# Mutating a minibinder against a group II intron maturase

A tyrosine flanked by two tryptophans marks a mostly helical site on the target, a bacterial group II intron reverse transcriptase/maturase. The starting design was a 66-residue minibinder modelled against that patch. All structures and binding verdicts here were computed, with no experiments behind them.

Target sequence: MDNANPFCIAKRDVWDAYKRVRANHGAAGVDGQSIEQFEEDVEHNLYRLWNRLCSGSYFPPPVRRVDIPKDEKSTRPLGIPTVCDRIAQTVATR

Starting binder: MSPEEVFFMMTELDSEFERRYGRRHNRRLGRKFGEVKERVDVLSLSRDEARRIFEEAYERAVRELQ

This is the structural model for those sequences.
Amino acid sequence: MDNANPFCIAKRDVWDAYKRVRANHGAAGVDGQSIEQFEEDVEHNLYRLWNRLCSGSYFPPPVRRVDIPKDEKSTRPLGIPTVCDRIAQTVATR
Amino acid sequence: MSPEEVFFMMTELDSEFERRYGRRHNRRLGRKFGEVKERVDVLSLSRDEARRIFEEAYERAVRELQ
């Protein structure tokens, strides 16, 4: 896969990564796009992501910071990546 | 046609070009080609229109970098 073309990301890896992110669900990131909204145009969204990964033009957006309960009176920050970036990170861990 | 089939159909056109030119492909050429494809909404075009644009974009990128 990674030796057929120097910057070529396998198309199947992108699709498989999307399926994993879909199965795990999760909240939207800073762009407010839920997995359900991503899925409304999934073929276009994945093609754009795949093309950007292959061309080296993918720029991950910042995470969305939310405070979650830690104890009765304390919270801790959690960073929520966008759906698109969760897919990109999943591709990278393969 | 399902979204999965559409996605793989469009990436199959890219694969055709990678097979044809892949041994001469490099990071700068790939980035240049990708930039052209970003300006064109490939998934809204017919297959023949997309092929024509891919051919022109690739040939232009080769000329500009070599």

The binder's first helix lay across target Tyr47, Trp15 and Trp50, while its second reached target Asn51 and Arg52. Each variant added two mutations to the incumbent, the best design so far, and was compared with it.

## 1. Phe7→Asn + Thr11→Tyr

This variant gave a predicted affinity loss. Binder Phe7 had nestled among target Lys11, Val14, Trp15, Glu43, Leu46, Tyr47 and Trp50, with binder Thr11 one turn along. No reliable pose emerged; asparagine may have underfilled the pocket, or tyrosine crowded its rim.

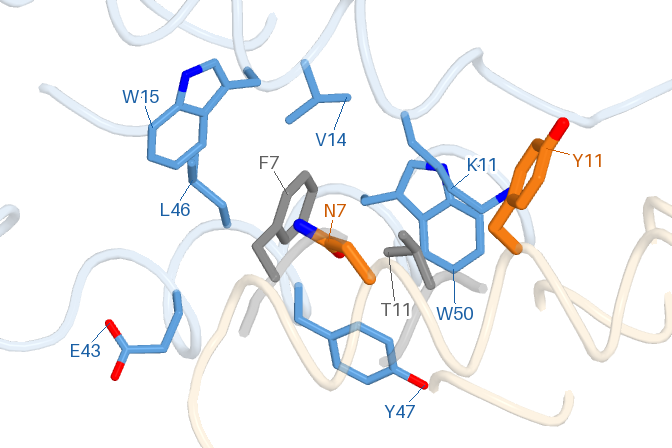
Phe7→Asn + Thr11→Tyr on the earlier pose near target Trp15, Tyr47 and Trp50, with old side chains gray, new ones orange and target residues blue. Dashes in these pictures mark polar contacts in a single prediction; a bond that most other predictions lack is treated as absent in the text.

## 2. Glu12→Trp + Asp14→Trp

Predicted affinity after these first-helix mutations was reduced. Binder Asp14 had hydrogen-bonded to target Tyr47 and touched Trp50, whereas binder Glu12 only grazed target Lys11. The variant could not be placed confidently, perhaps because of the bulk or a lost hydrogen bond.

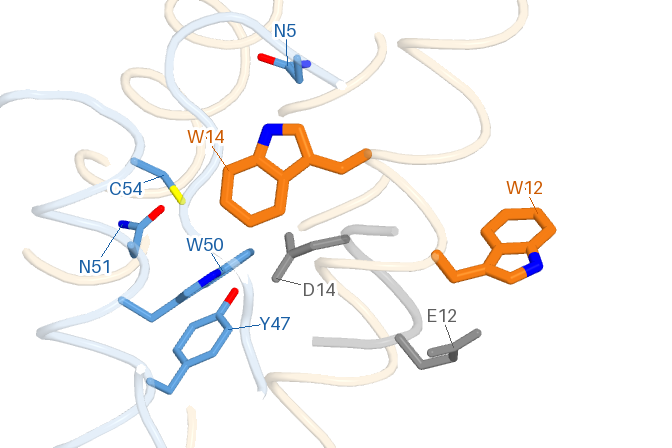
Glu12→Trp + Asp14→Trp on the earlier pose, near target Tyr47, Trp50 and Asn51.

## 3. Glu4→Leu + Glu18→Met

For predicted binding, this pair was detrimental. In the first helix, Glu4 had rested against target Trp15, and Glu18 had brushed target Asn5. Both mutations traded charge for hydrophobicity, but with no trustworthy pose the cause stayed unclear.

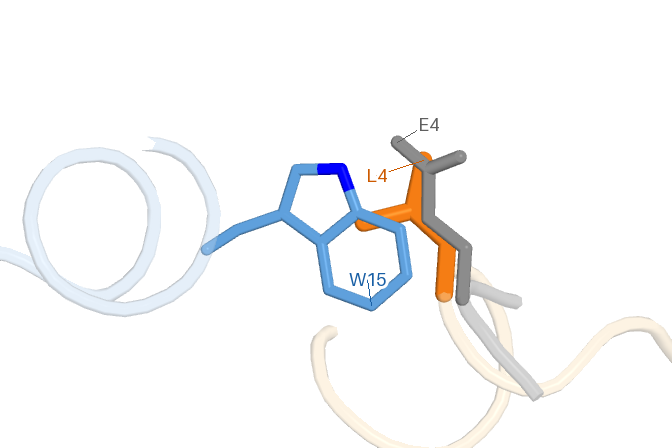
Glu4→Leu beside target Trp15.

## 4. Pro3→Leu + Phe7→Met

For this variant, modelled affinity declined. Binder Pro3 had met target Val42 and Glu43 at the start of the first helix. Docking became uncertain, possibly because flexible chains replaced a rigid proline and a flat, pocket-filling ring.

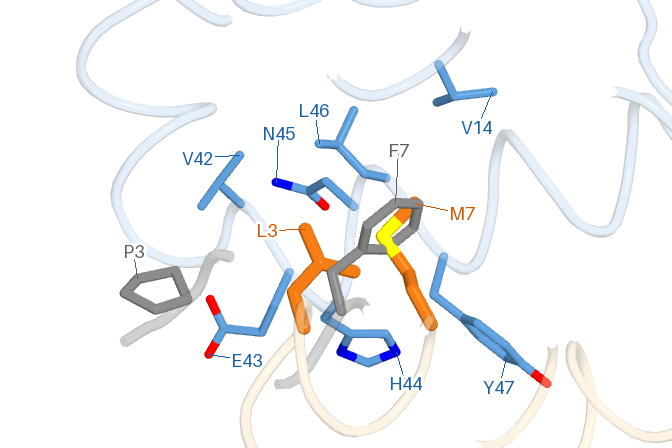
Pro3→Leu + Phe7→Met on the earlier pose, near target Val42, Glu43 and Leu46.

## 5. Glu4→Ala + Phe7→Leu

The incumbent remained the better predicted binder. Alanine offered target Trp15 less surface, and leucine kept binder position 7 hydrophobic but smaller. Either could have loosened the packing, though no dependable pose showed it.

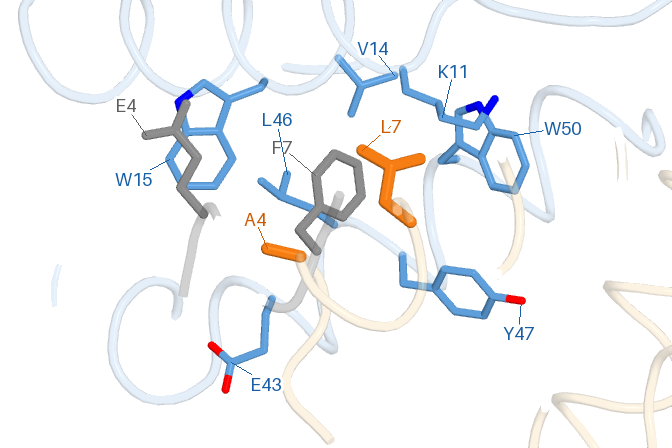
Glu4→Ala + Phe7→Leu on the earlier pose, near target Trp15, Leu46 and Trp50.

## 6. Glu4→Arg + Glu38→Met

The computed verdict was an impaired binder, with no clear placement. Second-helix Glu38 had formed a salt bridge with target Arg52, which methionine could not make. Arginine at binder position 4 also brought positive charge toward target Lys11 and Arg12, a plausible penalty.

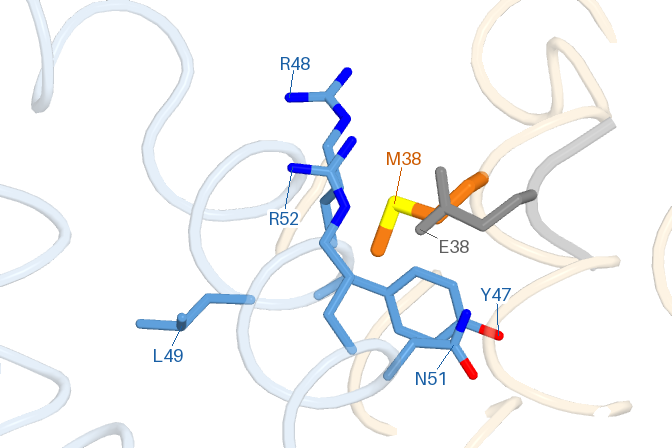
Glu38→Met on the earlier pose, near target Arg48 and Arg52.

## 7. Glu4→Met + Phe7→Tyr

This pair led to a loss of predicted affinity and an unresolved pose. Tyrosine kept the binder's ring but added a hydroxyl, which can be costly to bury. The methionine beside target Trp15 could equally have been responsible.

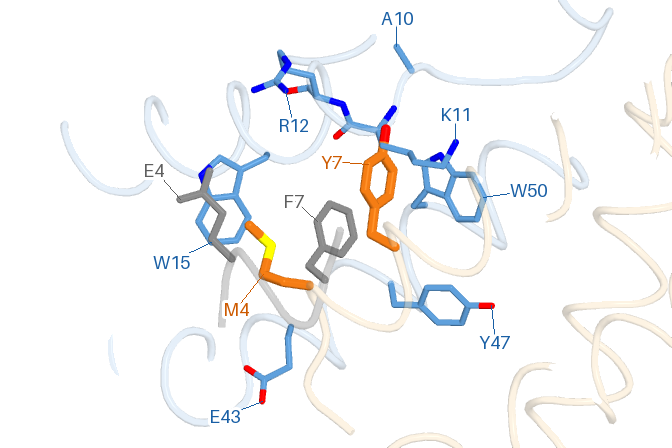
Glu4→Met + Phe7→Tyr on the earlier pose, near target Lys11, Trp15 and Trp50.

## 8. Glu4→Asn + Glu38→Ile

Expected affinity after these mutations was lower. Isoleucine could not pair with target Arg52 as glutamate had, and asparagine had less reach toward target Trp15. Without a credible pose, both explanations stayed tentative.

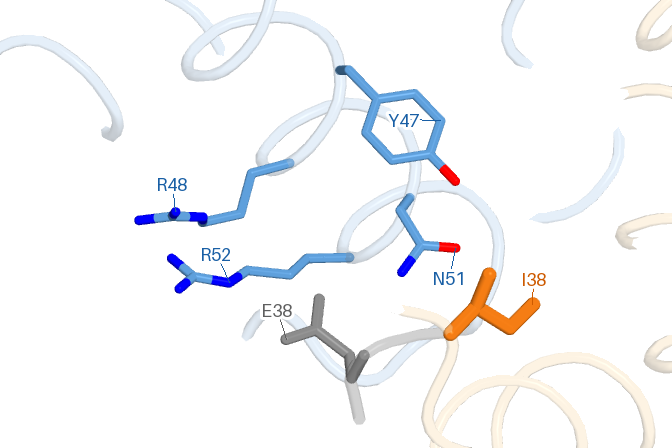
Glu38→Ile near target Arg48, Asn51 and Arg52.

## 9. Phe8→Ser + Met10→Phe

These first-helix mutations harmed predicted binding and left the docking in doubt. Binder Phe8 had covered target Lys11, Arg12 and Trp15, and binder Met10 had leaned on target Tyr47. Serine probably gave up packing that a ring elsewhere could not replace.

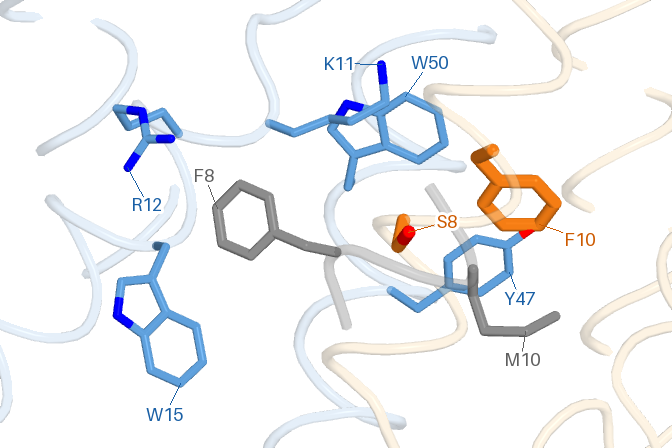
Phe8→Ser + Met10→Phe on the earlier pose, near target Arg12, Trp15 and Tyr47.

## 10. Glu4→Asp + Leu43→Glu

Computed affinity fell for this variant, and no convincing complex formed. The binder's loop residue Leu43 had touched target His44. An acid there may have been repelled by target Glu43, while aspartate shortened the side chain facing target Trp15.

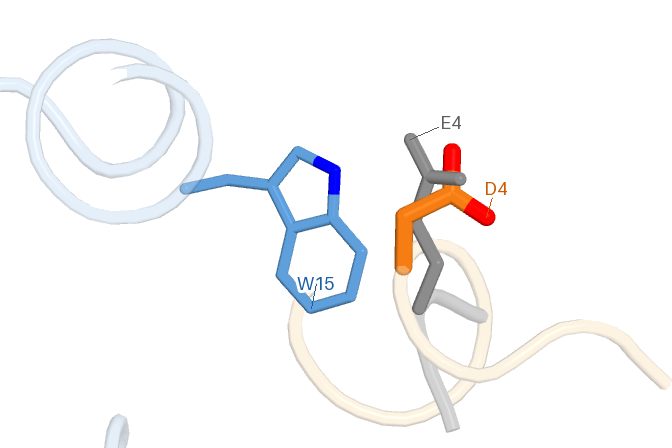
Glu4→Asp beside target Trp15.

## 11. Phe7→Glu + Leu43→Met

The incumbent was predicted to bind better than this variant. The loop mutation was conservative, but glutamate put a charge where the binder's ring had met target Val14, Leu46 and Trp50. Burying it seemed the likelier problem, although the pose was unreliable.

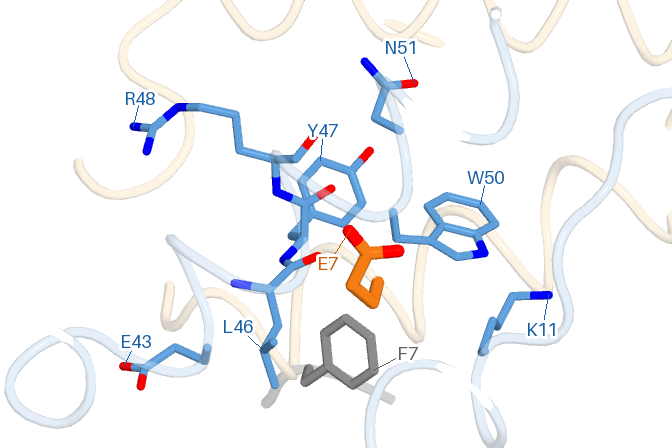
Phe7→Glu on the earlier pose, near target Leu46, Tyr47 and Trp50.

## 12. Phe7→Glu + Phe8→Trp

The verdict was a weaker predicted binder, with no settled pose. A larger ring at binder position 8, facing target Trp15, apparently could not offset a charge in the pocket and may have added crowding.

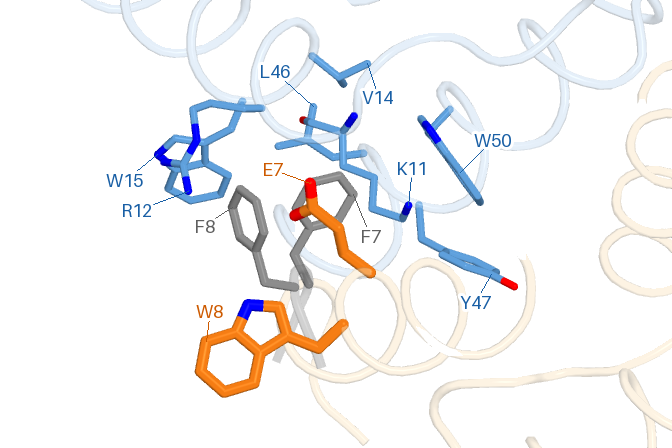
Phe7→Glu + Phe8→Trp on the earlier pose, near target Arg12, Trp15 and Leu46.

## 13. Gly22→Leu + Arg27→Glu

This variant produced a predicted drop in affinity, and its placement was uncertain. Second-helix Arg27 had lain against the target's own Phe7, while binder Gly22 made no lasting contact. Losing that packing or restricting the glycine's loop could have mattered.

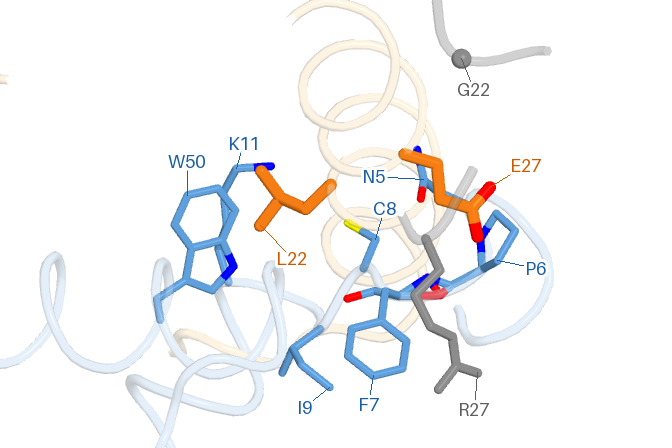
Gly22→Leu + Arg27→Glu on the earlier pose, near target Pro6 and Phe7.

## 14. Gly34→Ser + Val42→Asp

Predicted affinity after this pair was about unchanged, so the starting design stayed. In the second helix, Gly34's backbone had hydrogen-bonded to target Asn51; in a shifted pose, Ser34 bonded to target His44. Binder loop position 42 made no steady contact either way.

Binder Lys37 exchanged its bond to target Asn51 for a salt bridge with target Glu43, while binder Glu38 lost its bridge to target Arg52. Gains and losses seemingly cancelled.

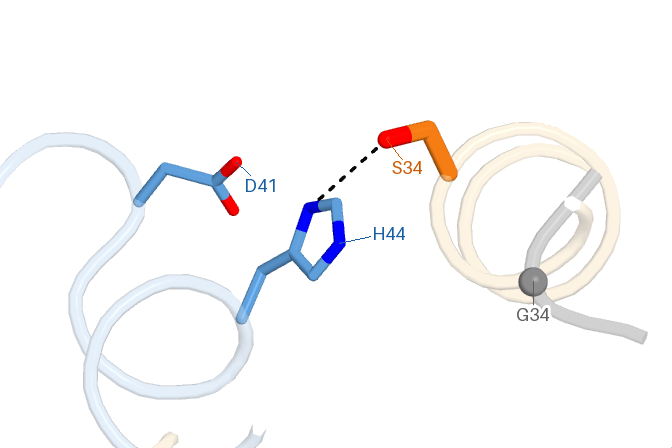
Gly34→Ser near target Asp41 and His44, with the old binder laid onto the new pose.

## 15. Asp14→His + Lys37→Met

For predicted binding, this pair was beneficial, and it became the incumbent. Binder His14 kept the hydrogen bond to target Tyr47 and the contact with Trp50, where a ring may have suited better than a carboxylate.

The pose shifted, with binder Met37 bonding through its backbone to target His44 where lysine had bonded to Asn51. Binder His25 picked up target Trp50 and Asn51, and the bridge to target Arg52 disappeared. Neither mutation could be credited alone.

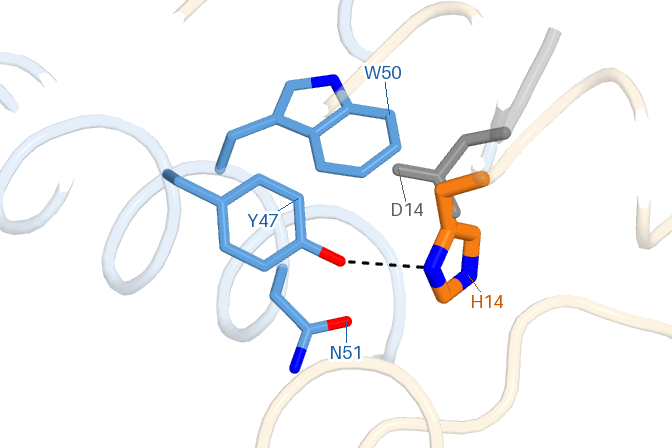
Asp14→His near target Tyr47, Trp50 and Asn51.

## 16. Glu4→Gln + Met37→Gln

Modelled affinity declined sharply for this variant, leaving no reliable pose. Binder Glu4 had touched target Trp15, and Met37's bond to target His44 used backbone atoms that glutamine also has. Those contacts did not explain so large a loss.

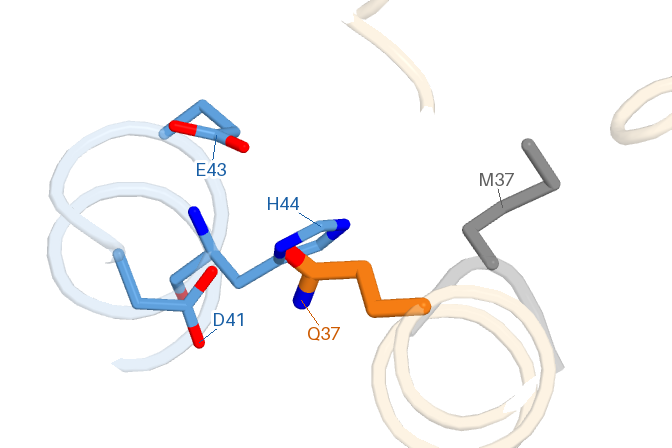
Met37→Gln on the earlier pose, near target Glu43 and His44.

## 17. Glu4→Arg + Thr11→Val

The incumbent stayed by far the better predicted binder. Binder Thr11 had contacted target Lys11, Tyr47 and Trp50, and valine was similar in size. Repulsion between the new arginine and target Arg12 was plausible, but the complex was too uncertain to tell.

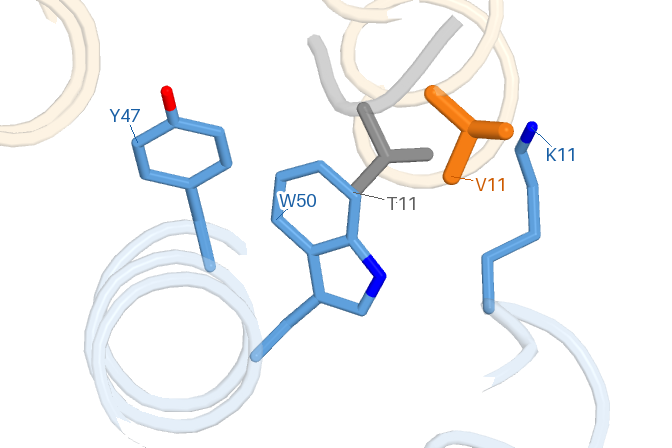
Thr11→Val on the earlier pose, near target Lys11, Tyr47 and Trp50.

## 18. Ser2→Met + Gly34→Asp

The computed verdict was a greatly improved binder, and both mutations were kept. Binder Gly34 had only skimmed target His44 and Tyr47; Asp34 hydrogen-bonded to His44 and lay against it and Arg48. Binder position 2 made no steady contact before or after.

Binder Glu4 also gained a salt bridge to target Arg12, and binder Met37 reached target Glu43, though some packing elsewhere was lost. Serine had bonded to His44 without a net gain, so aspartate's charge may have helped, but the backgrounds and partner mutations differed.

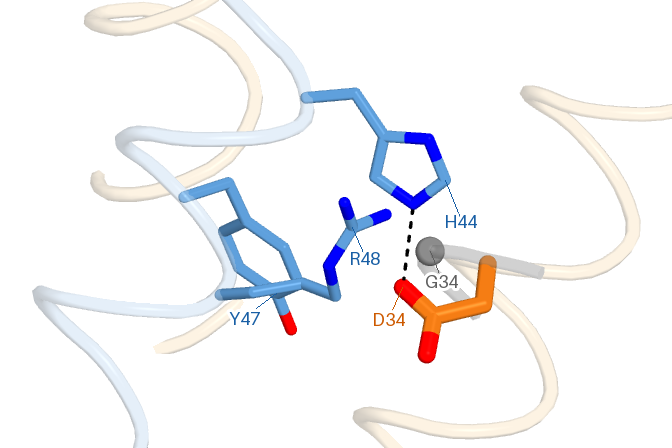
Gly34→Asp near target His44, Tyr47 and Arg48.

## 19. Glu4→Gln + Thr11→Val

This variant brought a predicted affinity gain and became the incumbent. Binder Gln4 stayed against target Trp15 but lost the bridge to Arg12, while binder Glu12 gained one to target Lys11. Val11 kept threonine's contacts with target Lys11 and Trp50, perhaps suiting them better without a hydroxyl.

Both mutations had appeared in much poorer variants, so their partners or the background evidently mattered.

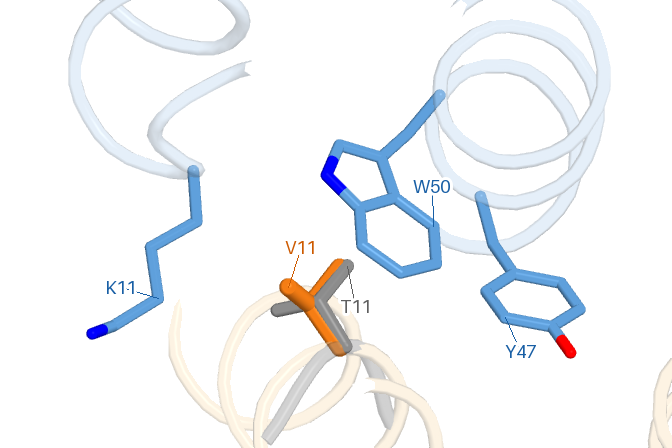
Thr11→Val near target Lys11, Tyr47 and Trp50.

## The resulting design and what the target wanted

Variant 19 was the best design, predicted to bind far better than the start through a confidently modelled interface. It carried Ser2→Met + Glu4→Gln + Thr11→Val + Asp14→His + Gly34→Asp + Lys37→Met.

Final binder: MMPQEVFFMMVELHSEFERRYGRRHNRRLGRKFDEVMERVDVLSLSRDEARRIFEEAYERAVRELQ

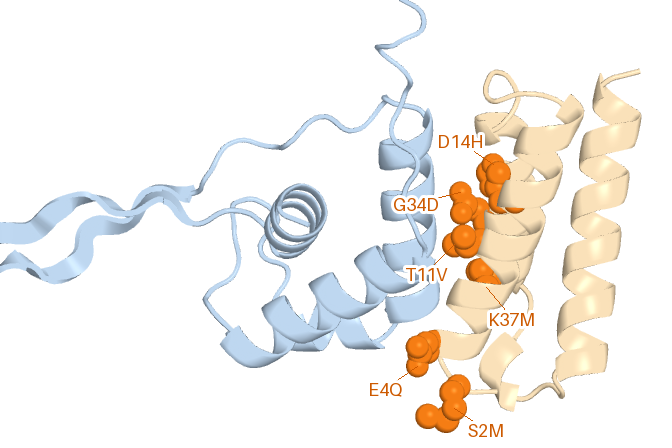
The final complex, with the target pale blue, the binder pale orange and side chains that differ from the start as orange spheres.

The predictions favored a first helix with Phe7 in the pocket lined by target Trp15, Tyr47 and Trp50, and Phe8 across target Lys11, Arg12 and Trp15. Binder Pro3, Val6, Met10 and Val11 supplied nonpolar packing around them. At the rim, the favored design placed Gln4 against target Trp15, acidic Glu12 by target Lys11, and hydrogen-bonding His14 by target Tyr47. Its second helix put aromatic Phe33 on target Tyr47, small, acidic Asp34 at target His44, and Met37 across target Glu43 and His44.

The predictions disfavored variants that replaced either first-helix phenylalanine, put bulky aromatics at binder positions 11 or 14, or placed arginine at position 4. Because mutations always came in pairs, these preferences applied to combinations, and each single residue's role remained an inference.